The binder covered a patch of loops on a Rieske domain-containing protein from Gammaproteobacteria, where exposed backbone and hydrophobic side chains lay beside charged and polar ones. All structures and binding effects described here were predicted by computer, and none was measured at the bench.

Target sequence: MKRRVFLQKFGALSLGVTSVVTSLSACQVAKKKYRKLAVNAENELVVSRSLFEYHNYVLLDHPVEDYPIYLAKIVGNNFEALLMRCTHQQCTTEAKEGYIVCPCHGAKFEANGRVLQGPAILNLQKFSIRTDENNIYVFIG

Starting binder, an 81-residue minibinder: QNHKTHFDPEERELIDELNDIVEGFYRAMKIASVSRVEEVFNSIISDLEELKSKSDKDSADLIQQAIDELNFLFERYLAAQ

Backbone model:
């Protein structure tokens, strides 16, 4: 066995036990948190308003981008749809109660995407929204 | 060094202006032709590089973050064409 393969296999096995446990937990949580929704002919994700009877926000799978969409009910019964990509160095952001945080360097954003705390200085990307009686439509392209 | 977390009012005003520029570029990418998007991108970068060269270090660091974001956005835009 070559030295490189041995060190990689042995080190991976020790860290692999930790990585396997961490990977399985992170993978299950991430997949179960992101809702996959149909895209209509106008390139809109169609989201039932009824989800917000039980949730203040939901995380949607983006059909193209490697980042989830944060859809939240904000003040005044309005909605915001944000790309969960930190504008500092493109880490995936995490939703918290009432705000968004980047785990890489601690940047913070409001639920409306506005930067609250550096090192990011640029607001999160927003998606256009329209609503009707039953649905919220998030325009993705 | 580029991990400053709190900004004074003058820096906040610059940050607001930089956000307006990036928002304008998002709009251009959604509705304009590729050649027009490229023209807008080059113009914005040229203006920001000039502003950066005339700025103190703290302001230049903020401007550089916007330049980096715009470059990232434009590269993804071109790859999707």
């Amino acid at each position: 066995m070559k030295r490189r393969v041995f060190l990689q296999k042995f080190g991976a096995l020790s860290l692999g036990v930790t990585s396997v446990v961490t990977s399985l937990s992170a993978c299950q949580v991430a997949k179960k948190k992101y809702r996959k929704l149909a895209v209509n002919a106008e390139n809109e994700l169609v989201v039932s308003r009824s989800l917000f009877e039980y949730h203040n926000y939901v995380l949607l799978d983006h059909p193209v981008e490697d980042y989830p969409i944060y859809l939240a009910k904000i003040v005044g019964n309005n909605f915001e749809a944000l790309l969960m990509r930190c504008t500092h160095q493109q880490c995936t952001t995490e939703a918290k109660e009432g705000y968004i945080v980047c785990p890489c360097h601690g940047a913070k954003f409001e639920a409306n995407g506005r930067v609250l705390q550096g090192p990011a200085i640029l607001n999160l990307q927003k998606f256009s929204i329209r609503t009707d009686e039953n649905n919220i439509y998030v325009f993705i392209g | 060094q580029n991990h400053k977390t709190h900004f004074d009012p003058e820096e906040r005003e610059l940050i607001d202006e930089l956000n307006d520029i990036v928002e304008g570029f998002y709009r251009a990418m959604k509705i304009a032709s590729v050649s027009r998007v490229e023209e807008v991108f080059n113009s914005i970068i040229s203006d920001l590089e000039e502003l950066k060269s005339k700025s103190d270090k703290d302001s230049a660091d903020l401007i550089q973050q916007a330049i980096d974001e715009l470059n990232f956005l434009f590269e993804r835009y071109l790859a999707a064409q």

The binder's N-terminal loop lay along the target's His105 and Gly118. Helices 1 and 3 flanked the target's Ile121 and Leu122, with helix 3 continuing past its Arg85. Each mutant carried one edit to the binder and was compared with the parent, the best design up to that point.

The first mutant, with glutamate in place of Leu73 on helix 3, underperformed in silico. The leucine had only grazed the target's Arg85, whereas the glutamate formed a salt bridge with it, and the binder shifted. These contacts did not explain the loss, and the starting design remained the parent.

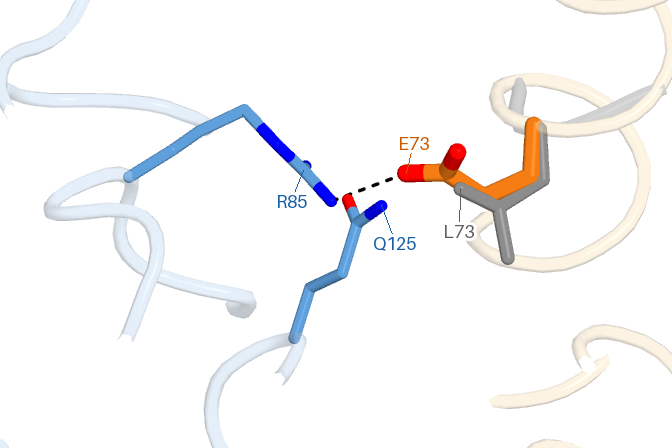
Glutamate in place of Leu73 near the target's Arg85 and Gln125, with the old binder overlaid on the new pose, the old side chain gray, the new one orange and target residues blue. Each close-up shows one of several predicted models, with close polar atoms joined by dashes; the text follows the consensus of the predictions, so the two can differ.

With phenylalanine in place of Tyr26 on helix 1, predicted binding was essentially unchanged. Both rings rested against the target's Gln125, although the pose moved, so the tyrosine hydroxyl apparently contributed little. The edit was not kept.

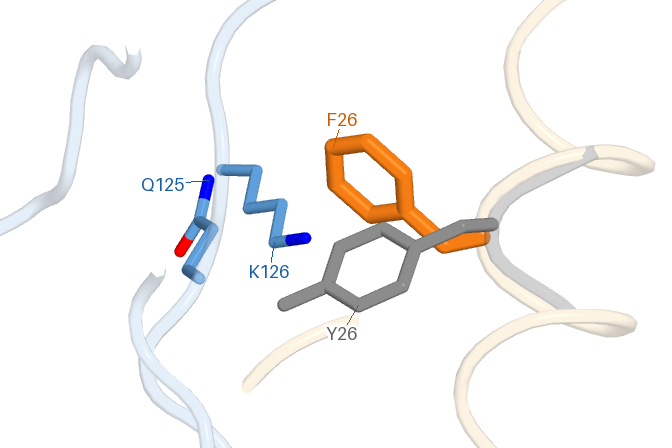
Phenylalanine in place of Tyr26, overlaid, near the target's Gln125 and Lys126.

Isoleucine in place of Glu69 on helix 3 was disfavored by the calculation. The glutamate had paired with the target's Arg85 and touched its Thr87 and Leu122. Isoleucine retained only the Leu122 contact, and the binder moved. Removing a negative charge beside the arginine probably cost more than a hydrophobic side chain could repay.

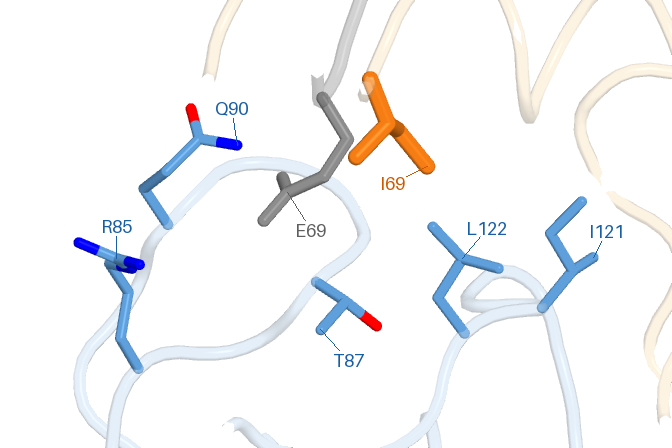
Isoleucine in place of Glu69, with the target's Arg85, Thr87 and Leu122.

Tryptophan in place of Ile15 on helix 1 made no appreciable difference in silico. The larger side chain kept the contact with the target's Ile121 and reached its Val115, but the binder's Phe7 came away from the target's Gly118 and Ile121. Gains and losses may have cancelled, and the parent stood.

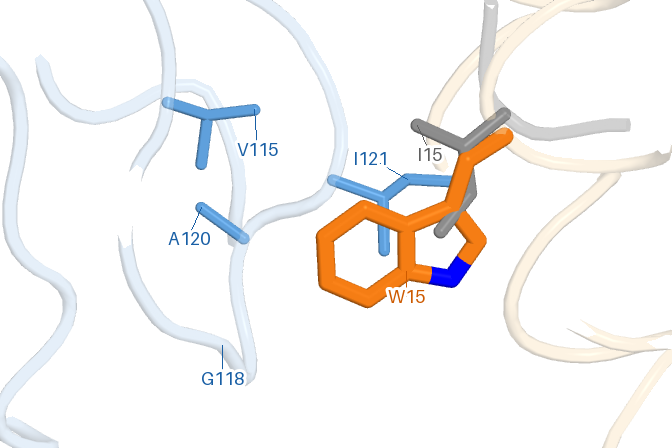
Tryptophan in place of Ile15, with the target's Val115 and Ile121.

Predicted binding was reduced by tryptophan in place of Gln65 on helix 3. The glutamine had hydrogen-bonded to the target backbone at Pro119 and Ile121. Tryptophan lay against the target's His88 and Ile121 without making those bonds, suggesting that extra bulk was a poor substitute for an amide.

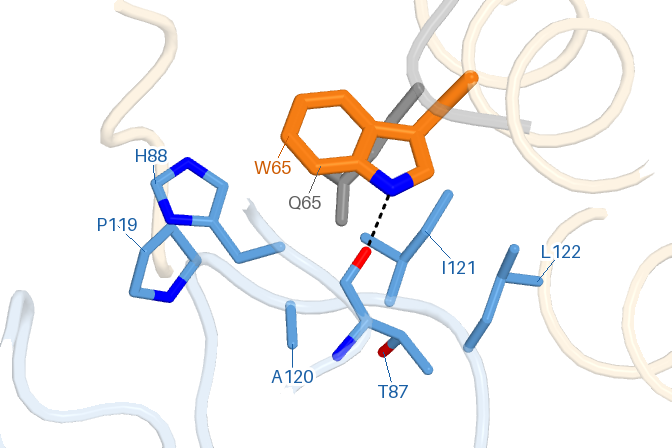
Tryptophan in place of Gln65, with the target's His88, Pro119 and Ile121.

The mutant with leucine in place of Asn19 on helix 1 underperformed badly in silico. Asparagine had hydrogen-bonded to the target backbone at Ile121 and Asn123 while touching Leu122. Leucine, similar in size but nonpolar, kept only the Leu122 contact, and the pose changed. It likely left those backbone groups without partners.

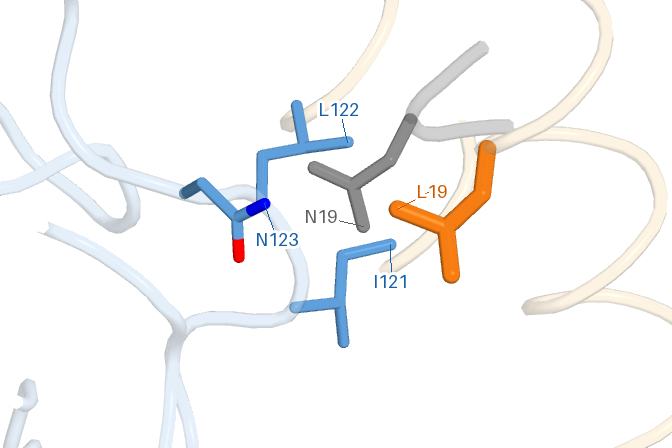
Leucine in place of Asn19, with the target's Ile121, Leu122 and Asn123.

Threonine in place of Asn19 was strongly disfavored by the calculation. The binder could not be placed reliably, so no new contacts could be read. Presumably a short, branched side chain with a hydroxyl could not reproduce the amide's bonds to the target backbone.

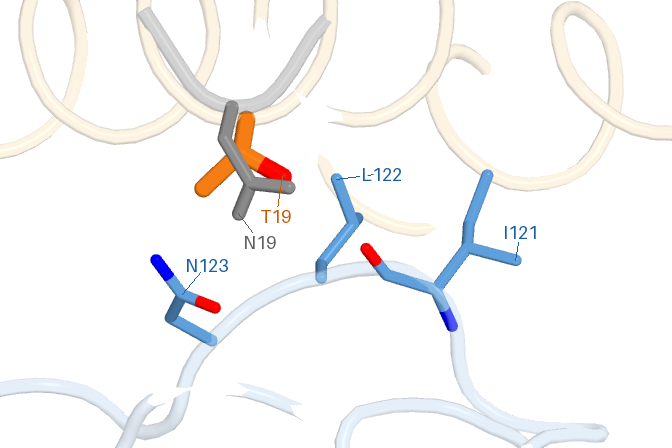
Threonine in place of Asn19, laid onto the earlier pose, with the target's Ile121, Leu122 and Asn123.

Arginine in place of Tyr26 outperformed the parent in silico. Like the ring, it lay against the target's Gln125, but in a shifted pose it also hydrogen-bonded to the backbone of the target's Asn123. That bond seemed to outweigh having its positive charge near the target's Arg85. This mutant became the parent.

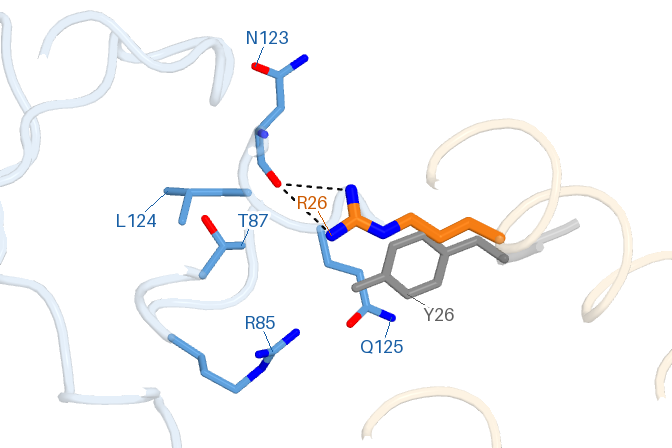
Arginine in place of Tyr26, with the target's Arg85, Asn123 and Gln125.

With glutamine in place of Glu69, predicted binding was sharply reduced. The side chain still touched the target's Leu122, but traded the salt bridge with Arg85 for a hydrogen bond to the target's Gln90. The binder's Arg26 also lost its backbone bond. Since glutamine nearly matches glutamate in shape, the missing charge was the likely cause.

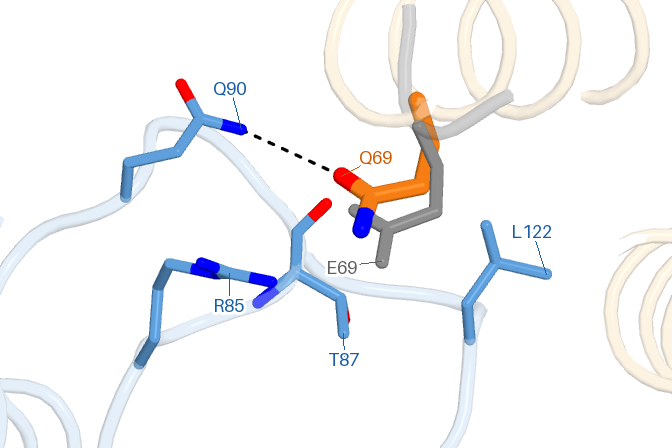
Glutamine in place of Glu69, with the target's Arg85, Gln90 and Leu122.

Threonine in place of Asn19, now alongside Arg26, fell far below the parent in silico. Again no dependable binding pose emerged. The arginine evidently could not make up for the asparagine's bonds to the target's Ile121 and Asn123.

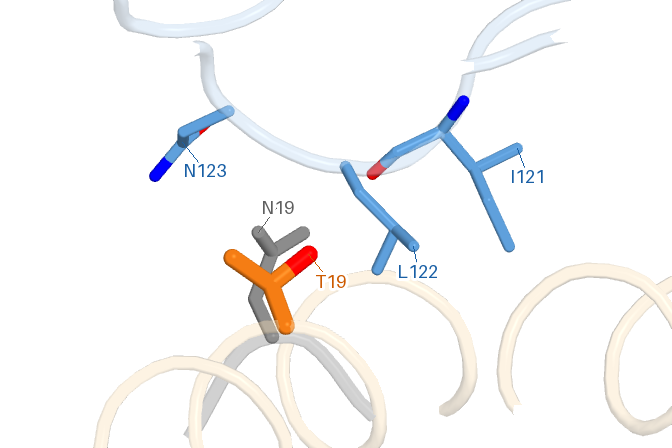
Threonine in place of Asn19, superimposed on the parent's pose, with the target's Ile121, Leu122 and Asn123.

Glutamate in place of Leu73, this time on the Arg26 parent, improved predicted binding. Where leucine had just brushed the target's Gln125, glutamate rested against it, hydrogen-bonded to it and formed a salt bridge with the target's Arg85. The binder's Arg26 gained a bond to the target backbone at Leu124, and its Asn19 gained one to the target's Asn123.

The same edit had been disfavored alongside Tyr26, so its value depended on position 26. Plausibly the added negative charge eased repulsion between the binder's Arg26 and the target's Arg85. The new parent carried both Arg26 and Glu73.

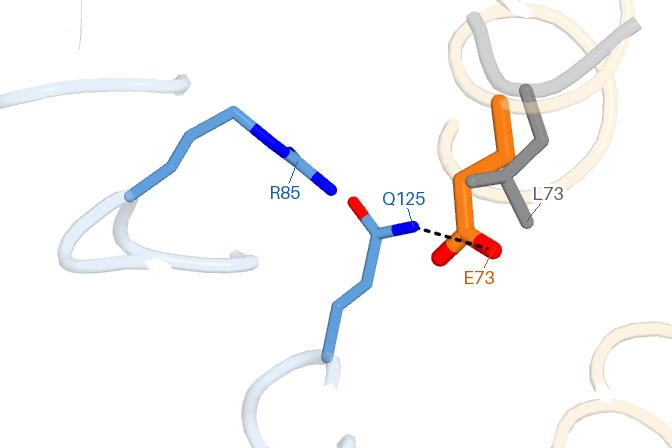
Glutamate in place of Leu73, with the target's Arg85 and Gln125.

The calculation heavily disfavored glutamine in place of Arg26. The shorter, neutral side chain lost the bonds to the target backbone at Asn123 and Leu124 and scarcely reached Gln125. The binder shifted, and its N-terminal loop lost contacts too. Arginine's reach and bonding apparently mattered more than relief from the nearby like charge.

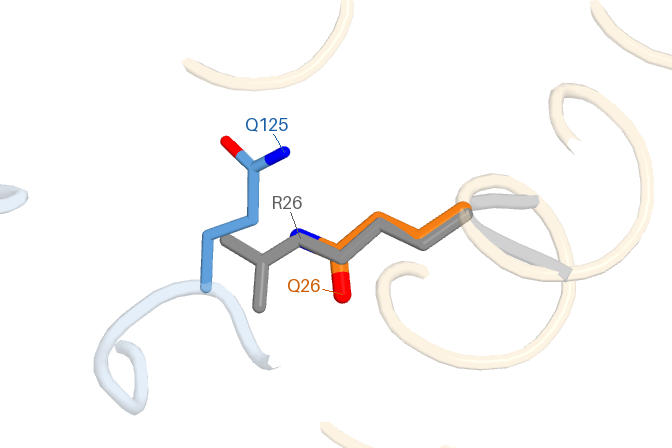
Glutamine in place of Arg26, overlaid, beside the target's Gln125.

Valine in place of Ala66 on helix 3 left predicted binding about level. It turned a glancing contact with the target's Leu122 into a fuller one, with some movement of the binder. The extra packing appeared to add little, and alanine stayed.

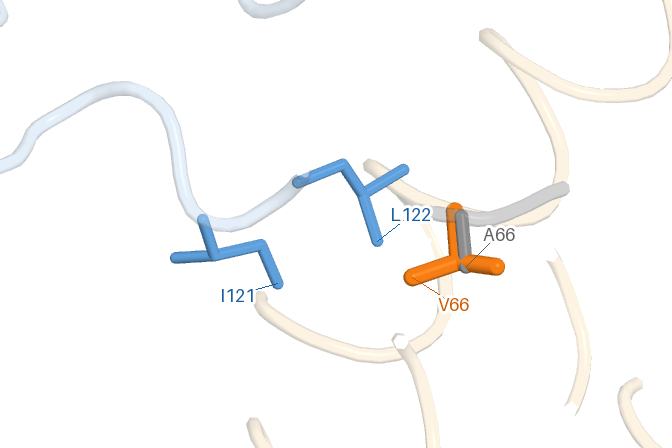
Valine in place of Ala66, with the target's Ile121 and Leu122.

On this parent, the mutant with tryptophan in place of Ile15 underperformed in silico. The ring added the target's Val115 and Gly118 to the existing Ile121 contact, but the binder's His3 and Thr5 lost their packing against the target. As in the earlier tryptophan mutant at this position, the ring seemed to compete with the N-terminal loop, here at a net cost.

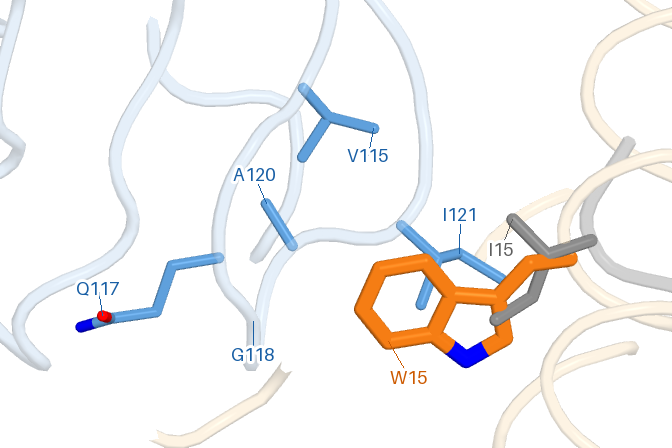
Tryptophan in place of Ile15, with the target's Val115, Gly118 and Ile121.

Predicted binding was roughly unchanged with aspartate in place of Glu69. The shorter acid kept the contact with the target's Leu122 but no longer reached its Arg85 or Thr87. Unlike isoleucine and glutamine, it preserved the negative charge, which may have sufficed now that the binder's Glu73 also served Arg85. The parent kept its glutamate.

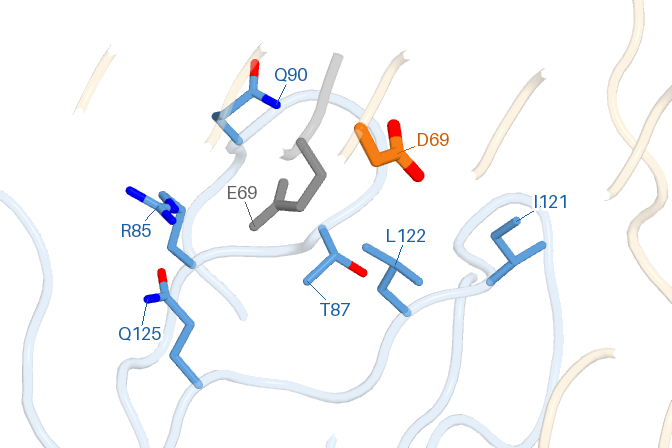
Aspartate in place of Glu69, with the target's Arg85, Thr87 and Leu122.

Isoleucine in place of Leu62 on helix 3 was neither favored nor disfavored by the calculation. It made only marginal contact with the target's Ile121, which leucine had packed against, suggesting that this contact was of minor importance. The edit was not adopted.

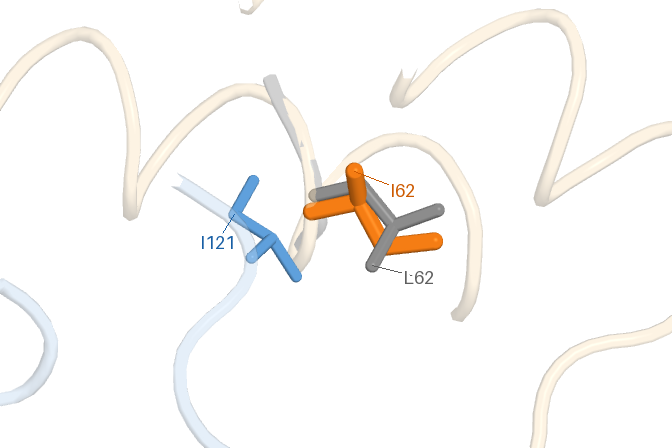
Isoleucine in place of Leu62, beside the target's Ile121.

The best design overall carried arginine in place of Tyr26 and glutamate in place of Leu73. It far outperformed the starting binder in silico, and its interface was predicted with confidence.

Final binder: QNHKTHFDPEERELIDELNDIVEGFRRAMKIASVSRVEEVFNSIISDLEELKSKSDKDSADLIQQAIDELNFEFERYLAAQ

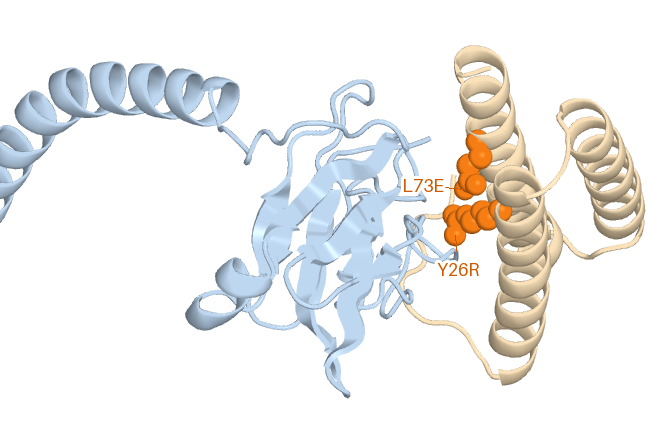
The final complex, with the target pale blue, the binder pale orange and the side chains that differ from the start as orange spheres.

Above all, the predictions favored side chains that hydrogen-bonded to the target's exposed backbone from Pro119 to Leu124: asparagine at binder position 19, glutamine at 65 and arginine at 26. Around the target's Arg85 they favored an acid at binder position 69, either glutamate or aspartate in the final setting, and a glutamate at 73 provided Arg26 was present.

The binder's Phe7, Ile15, Val22 and Leu62 supplied hydrophobic cover for the target's Ile121 and Leu122, and enlarging position 15 or 66 brought no predicted gain. The changes to avoid, by these calculations, were replacing the amides at 19 and 65, neutralizing 69, shortening Arg26 to glutamine, and crowding the N-terminal loop with a large ring at 15.